The surface we want to cover lies on ArsC, a bacterial arsenate reductase. It is mostly loop: a pair of aspartates leads into a tryptophan with a proline on either side, and further charged residues line the edge.

Here is the target: MARRRVLFVCVENSNRSQMAEAFARLHGGDAVEALSAGSRPSGRINPKAVRFMAERGIDLSTHASKSLDEVTGEFDAVITMGCGDDCPWVPARRREDWALPDPRDMDDDGYRAVRDGIEARVKALLASL

And here is our starting minibinder, 63 residues long: QRPLTLEEALESGNPADWVRYMRLMERRRRAAGLSKSTFRDENGFTVAELEEIFQRVYDRLRQ

Co-folded model of the target and the binder:
């Protein structure tokens, strides 16, 4: 069975899309090839994303912030995460925008709420592939 | 080497060429300071319209 390829895109690829990639890997296992990228990558992972994903047993420190130019091929789904005009077109069988707030400046509970909301959406996405 | 045209991208049937065309249009759009709905390529299409065109062509290839 062919693995489903799923791409999560935000501007910096430093928190939201990284968390979504990690949850898609966790919940999709061998059925999914999860990737993430940024339209203007920061080059680093947000320390809050590392901290709050560690609460779920996931080590984001091994991830890399990377450009959309480094991602090739076609996708079964491409998910944009509130980047508006900053997210260029990528070929995909399915496209969705999760207009998620950037949690960067939220308090800890706000950050956890965005993280948990991302996980719930990822689970629903994977069930629908 | 001259830039890829919209016609050449569509005739190639290769999504990689469609991405190359779109990345060029995005670069020009950002340089002009315009939105996806106001910048137009040399054919008169906005970036938003081009995205819909390429997605529609892509969907036909994948049916």
């Amino acid at each position: 069975m062919a693995r489903r390829r799923v791409l999560f895109v935000c501007v910096e690829n430093s928190n939201r899309s990284q968390m979504a990639e990690a949850f898609a890997r966790l919940h999709g296992g061998d059925a999914v090839e999860a990737l993430s990228a940024g339209s203007r990558p920061s080059g680093r992972i947000n320390p809050k994303a590392v901290r709050f994903m560690a609460e779920r047993g996931i080590d984001l420190s091994t991830h890399a912030s990377k450009s959309l130019d480094e991602v090739t091929g076609e996708f079964d789904a491409v998910i944009t995460m509130g980047c508006g005009d900053d997210c260029p077109w990528v070929p995909a069988r399915r496209r969705e925008d999760w207009a998620l707030p950037d949690p960067r400046d939220m308090d800890d509970d706000g950050y956890r709420a965005v993280r948990d909301g991302i996980e719930a959406r990822v689970k629903a996405l994977l069930a629908s592939l | 080497q001259r830039p890829l045209t919209l016609e050449e991208a569509l005739e190639s049937g290769n999504p990689a060429d469609w991405v190359r065309y779109m990345r060029l249009m995005e670069r020009r759009r950002r340089a002009a300071g315009l939105s996806k709905s106001t910048f137009r390529d040399e054919n008169g299409f906005t970036v938003a319209e081009l995205e819909e065109i390429f997605q529609r062509v892509y969907d036909r290839l994948r049916q």

Every structure and binding effect described here is a computed prediction, with no measurement behind it. At the start, the binder's second and third helices surround target W89 and P91, while K36, in a binder loop, reaches target D85 and C87. Each mutant is made from the best design so far and compared with it.

## Mutant 1

R23->M + K36->H is predicted to weaken binding. Binder R23 and K36 hydrogen-bond to the backbone of target W89 and C87, respectively. The mutant cannot be placed reliably on the target, and we cannot separate the two mutations' effects.

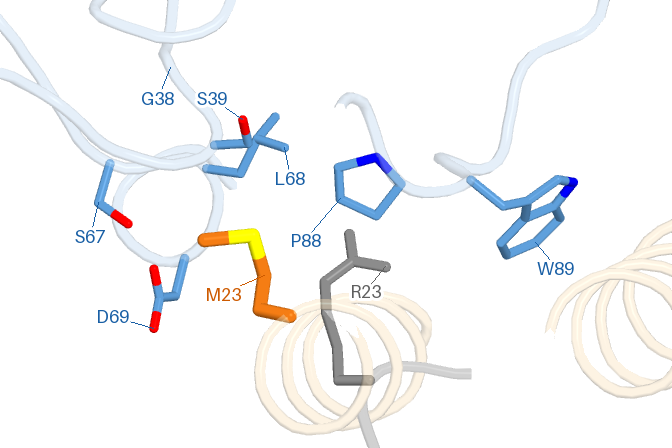
R23->M near target D69, P88 and W89, with the old side chain gray, the new one orange and target residues blue. In every panel, a dashed line is a polar contact in that particular model; the text goes by what most predictions agree on, which may be fewer bonds.

## Mutant 2

R29->E leaves computed binding about level, so we keep the starting design. A hydrogen bond to the backbone of target D85 gives way to neighboring negative charges. Binder M22 gains contact with target W89, which may compensate.

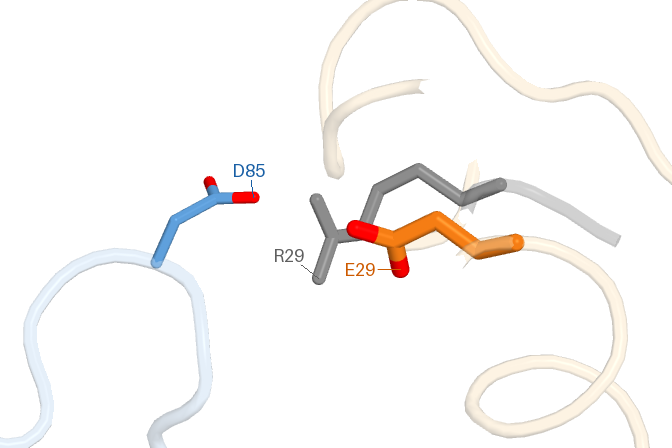
R29->E beside target D85.

## Mutant 3

With K36->E, computed binding goes down. The lysine lies against target D85 and bonds to the backbone of C87. No dependable pose emerges for the mutant, but a glutamate would plausibly be repelled by this acidic loop.

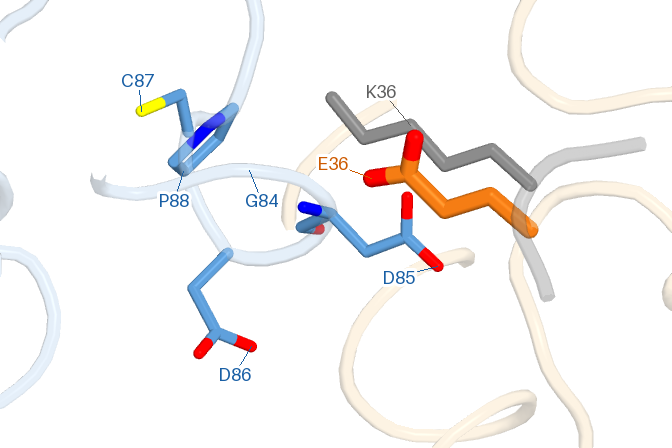
K36->E near target D85, D86 and C87.

## Mutant 4

Y58->F is predicted to strengthen binding, and we carry it forward. Removing the hydroxyl from this third-helix residue costs a hydrogen bond to target E74, yet the ring still rests against target E74, P91 and A92, and now R93. Perhaps this spot prefers a wholly nonpolar group.

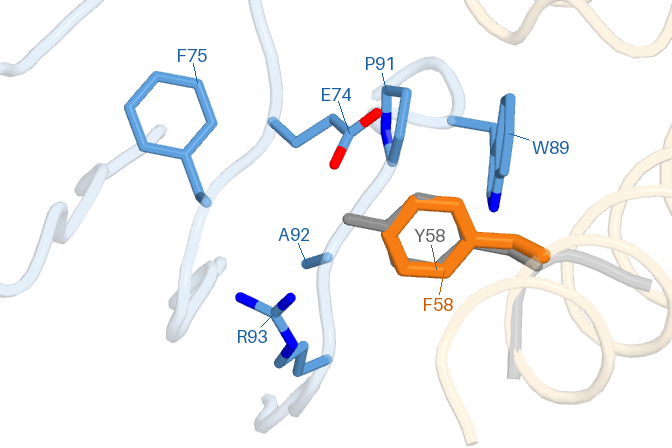
Y58->F among target E74, P91, A92 and R93.

## Mutant 5

K36->I comes out behind in the prediction. Isoleucine still touches target D85, but the position's hydrogen bonds to target D85 and C87 disappear. Nonpolar contact alone seems a poor substitute.

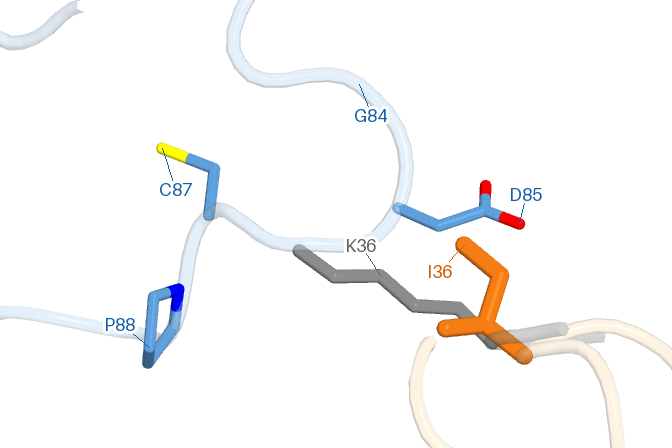
K36->I beside target D85 and C87.

## Mutant 6

E26->Y makes little difference to predicted binding and is not kept. On the second helix, tyrosine preserves contact with target P88 and adds a hydrogen bond to the backbone of C87. However, binder R23 loses its bond to target W89, so gains and losses may cancel.

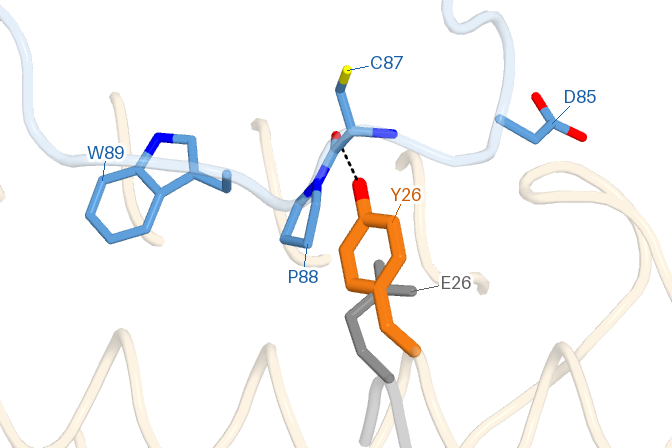
E26->Y near target C87, P88 and W89.

## Mutant 7

F54->Y + R62->Y is predicted to diminish binding. Either ring at binder position 54 lies against target W89, while position 62 trades a salt bridge with target E74 for a backbone hydrogen bond to target R93. The lost charge pair could be responsible, as could the added hydroxyl at 54.

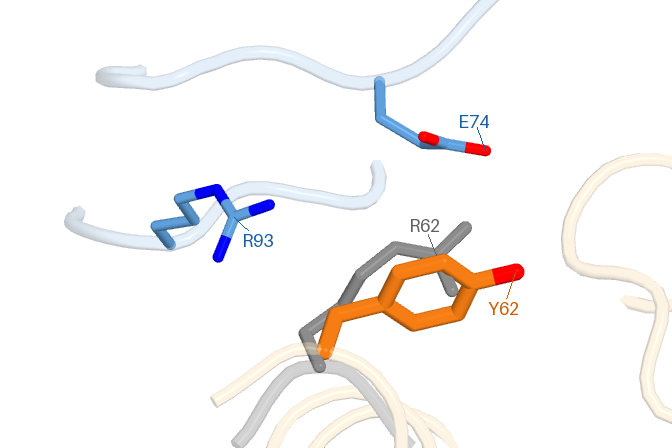
R62->Y with target E74 and R93.

## Mutant 8

Computed binding drops sharply with F58->E + D59->V. Binder F58 covers target P91 and A92, whereas binder D59 only grazes A92. A charge on that nonpolar patch is a likely culprit, though with paired mutations and no trustworthy pose, we cannot be sure.

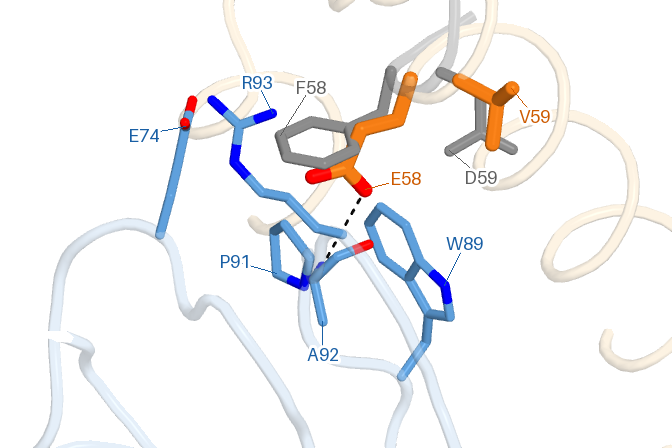
F58->E + D59->V near target E74, P91 and A92.

## Mutant 9

R29->Q is predicted to boost binding and joins the best design so far. Glutamine's neutral amide keeps the hydrogen bond to the backbone of target D85. The benefit may arise along the second helix: binder M22 now touches target W89 and binder E26 bonds to its backbone, although binder R23 gives up a salt bridge with target D69.

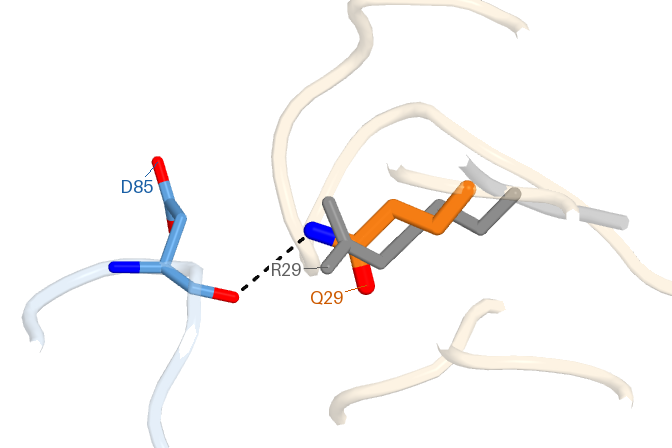
R29->Q beside target D85.

## Mutant 10

K36->I, now alongside Q29, falls far behind in the prediction. Again the position loses its hydrogen bonds to target D85 and C87, and this time binder Q29 also lets go of D85. The lysine may help hold neighboring contacts in register.

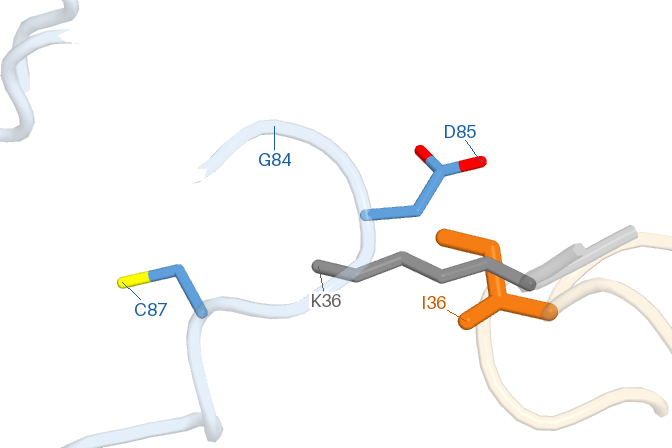
K36->I near target G84, D85 and C87.

## Mutant 11

With R62->E, computed binding holds roughly steady, and arginine stays. At the end of the third helix, arginine pairs with target E74 but sits near the positive target R93. Glutamate reverses that arrangement, so each charge apparently meets both attraction and repulsion.

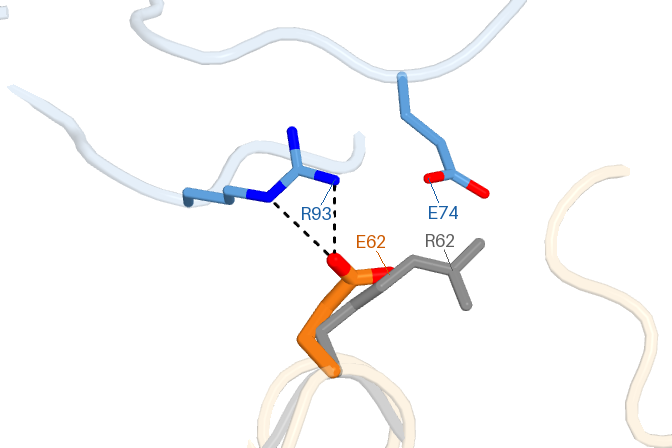
R62->E with target E74 and R93.

## Mutant 12

E26->R is predicted to weaken binding greatly. Arginine leaves target P88 and W89 for the acidic D85 and D86, forming hydrogen bonds and a salt bridge. Meanwhile, binder M22 and R23 lose interactions with target W89, and binder Q29 loses its bond to D85. The new charge pair seems to come at the surrounding interface's expense.

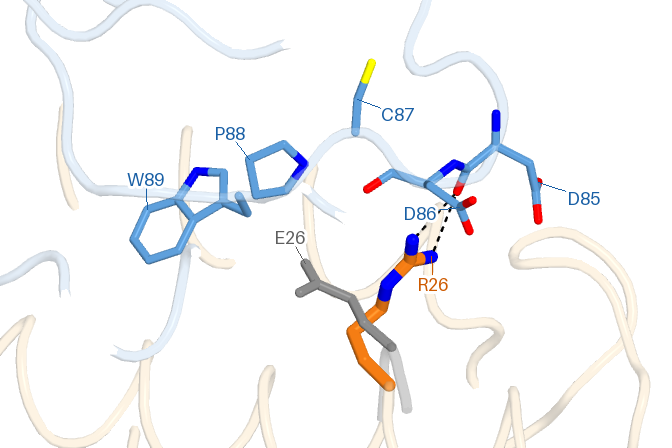
E26->R near target D85, D86, P88 and W89.

## Mutant 13

E26->V sends computed binding steeply down. Glutamate reaches target P88 and W89, but the short, nonpolar valine makes no lasting contact. Binder R23 and Q29 again lose their bonds to the target backbone, suggesting that E26 supports a wider network.

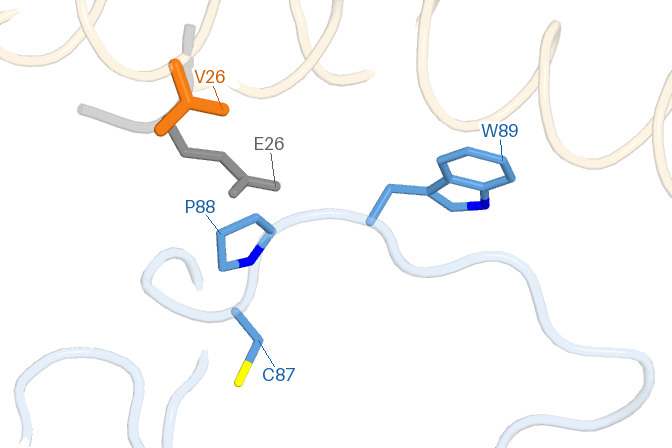
E26->V near target C87, P88 and W89.

## Mutant 14

V57->A + F58->L comes out ahead in the prediction, and we keep both mutations. Binder position 57 has no stable target contact before or after. Leucine at 58 retains target P91 but gives up E74 and A92. These contacts do not explain the gain.

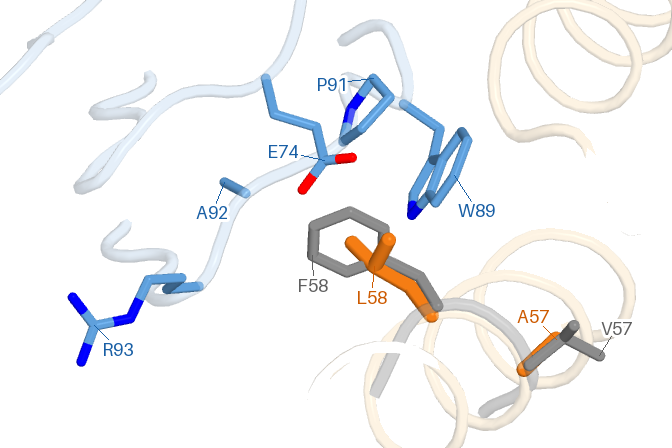
V57->A + F58->L near target E74, P91 and A92.

## Mutant 15

L58->F leaves predicted binding essentially unchanged, so leucine stays. The ring regains target E74 and A92 alongside P91, to no evident advantage. Since either residue serves when A57 is present, the previous gain probably comes from V57->A, perhaps because alanine suits a helix better than valine does.

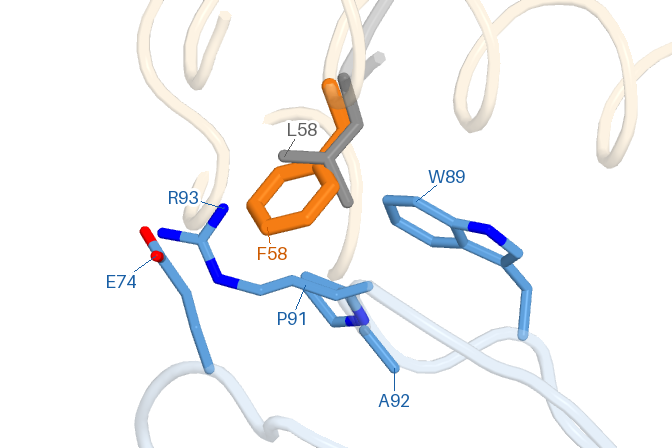
L58->F among target E74, P91 and A92.

## Mutant 16

P15->R + K36->R is predicted to diminish binding substantially. Binder position 15 goes from brushing target E74 to forming a salt bridge with it. Arginine at 36 keeps lysine's hydrogen bonds but no longer nestles against target C87. Either that altered fit or the loss of proline early in the second helix might matter.

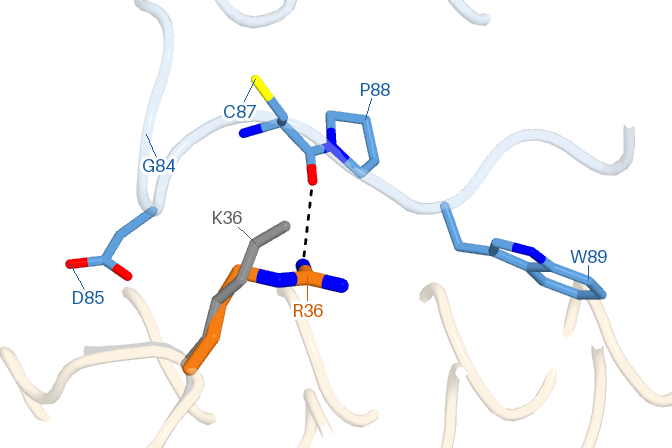
K36->R near target D85, C87 and P88.

## Mutant 17

For E51->D + R62->L, computed binding goes down. The shorter acid at binder position 51 still touches target W89 and gains a salt bridge with target R95. Leucine at 62 leans on target R93 but forfeits the bridge to E74. That loss echoes mutant 7, though neither mutant isolates it.

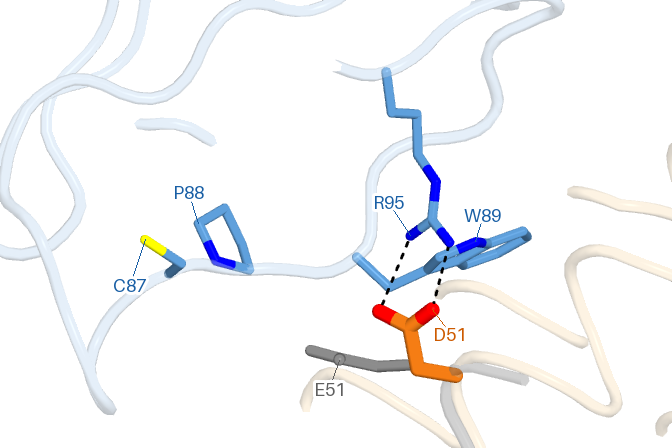
E51->D near target W89 and R95.

## Mutant 18

W18->F is predicted to weaken binding, so tryptophan stays. Both side chains reach from the second helix to target W89, but with the smaller ring, binder Q55 loses its hydrogen bond to W89. The larger ring may help position the target's tryptophan.

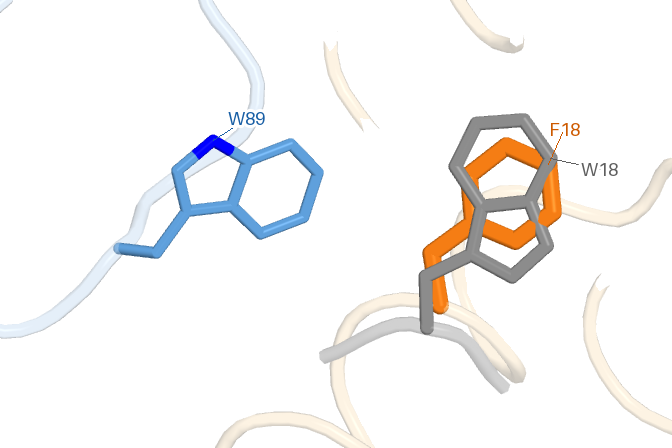
W18->F beside target W89.

## The design and its target

The best design overall carries R29->Q + V57->A + Y58->L. It is predicted to bind far better than the start, and its interface is modelled with confidence.

Its sequence is: QRPLTLEEALESGNPADWVRYMRLMERRQRAAGLSKSTFRDENGFTVAELEEIFQRALDRLRQ

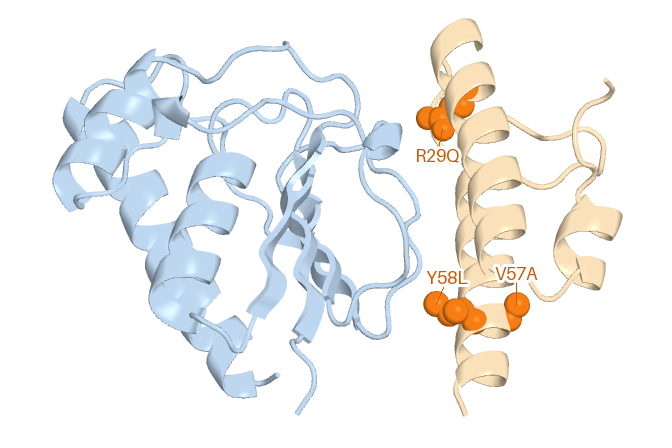
The whole final complex, with the target pale blue, the binder pale orange and side chains that differ from the start as orange spheres.

So what does this target want? The predictions favor a largely nonpolar cradle for target W89 and P91, built from binder W18, V19, M22, F54 and L58, with E51 alongside and Q55 supplying hydrogen bonds. They prefer tryptophan to phenylalanine at 18, accept leucine or phenylalanine at 58, and appear to favor alanine at the noncontacting position 57.

They also favor hydrogen bonds to the target loop's backbone, made by binder R23, E26, Q29 and K36. Lysine at 36 leads every variant that replaces it, and neutral glutamine leads at 29. Glutamate suits 26, where tyrosine is tolerated in an earlier background. At 62, either charge finds a partner.

The things to avoid, by these predictions, are glutamate or isoleucine at binder position 36, arginine or valine at 26, and probably an acid at 58. Above all, they favor keeping the network around target D85 and W89 intact over adding a salt bridge that disturbs it.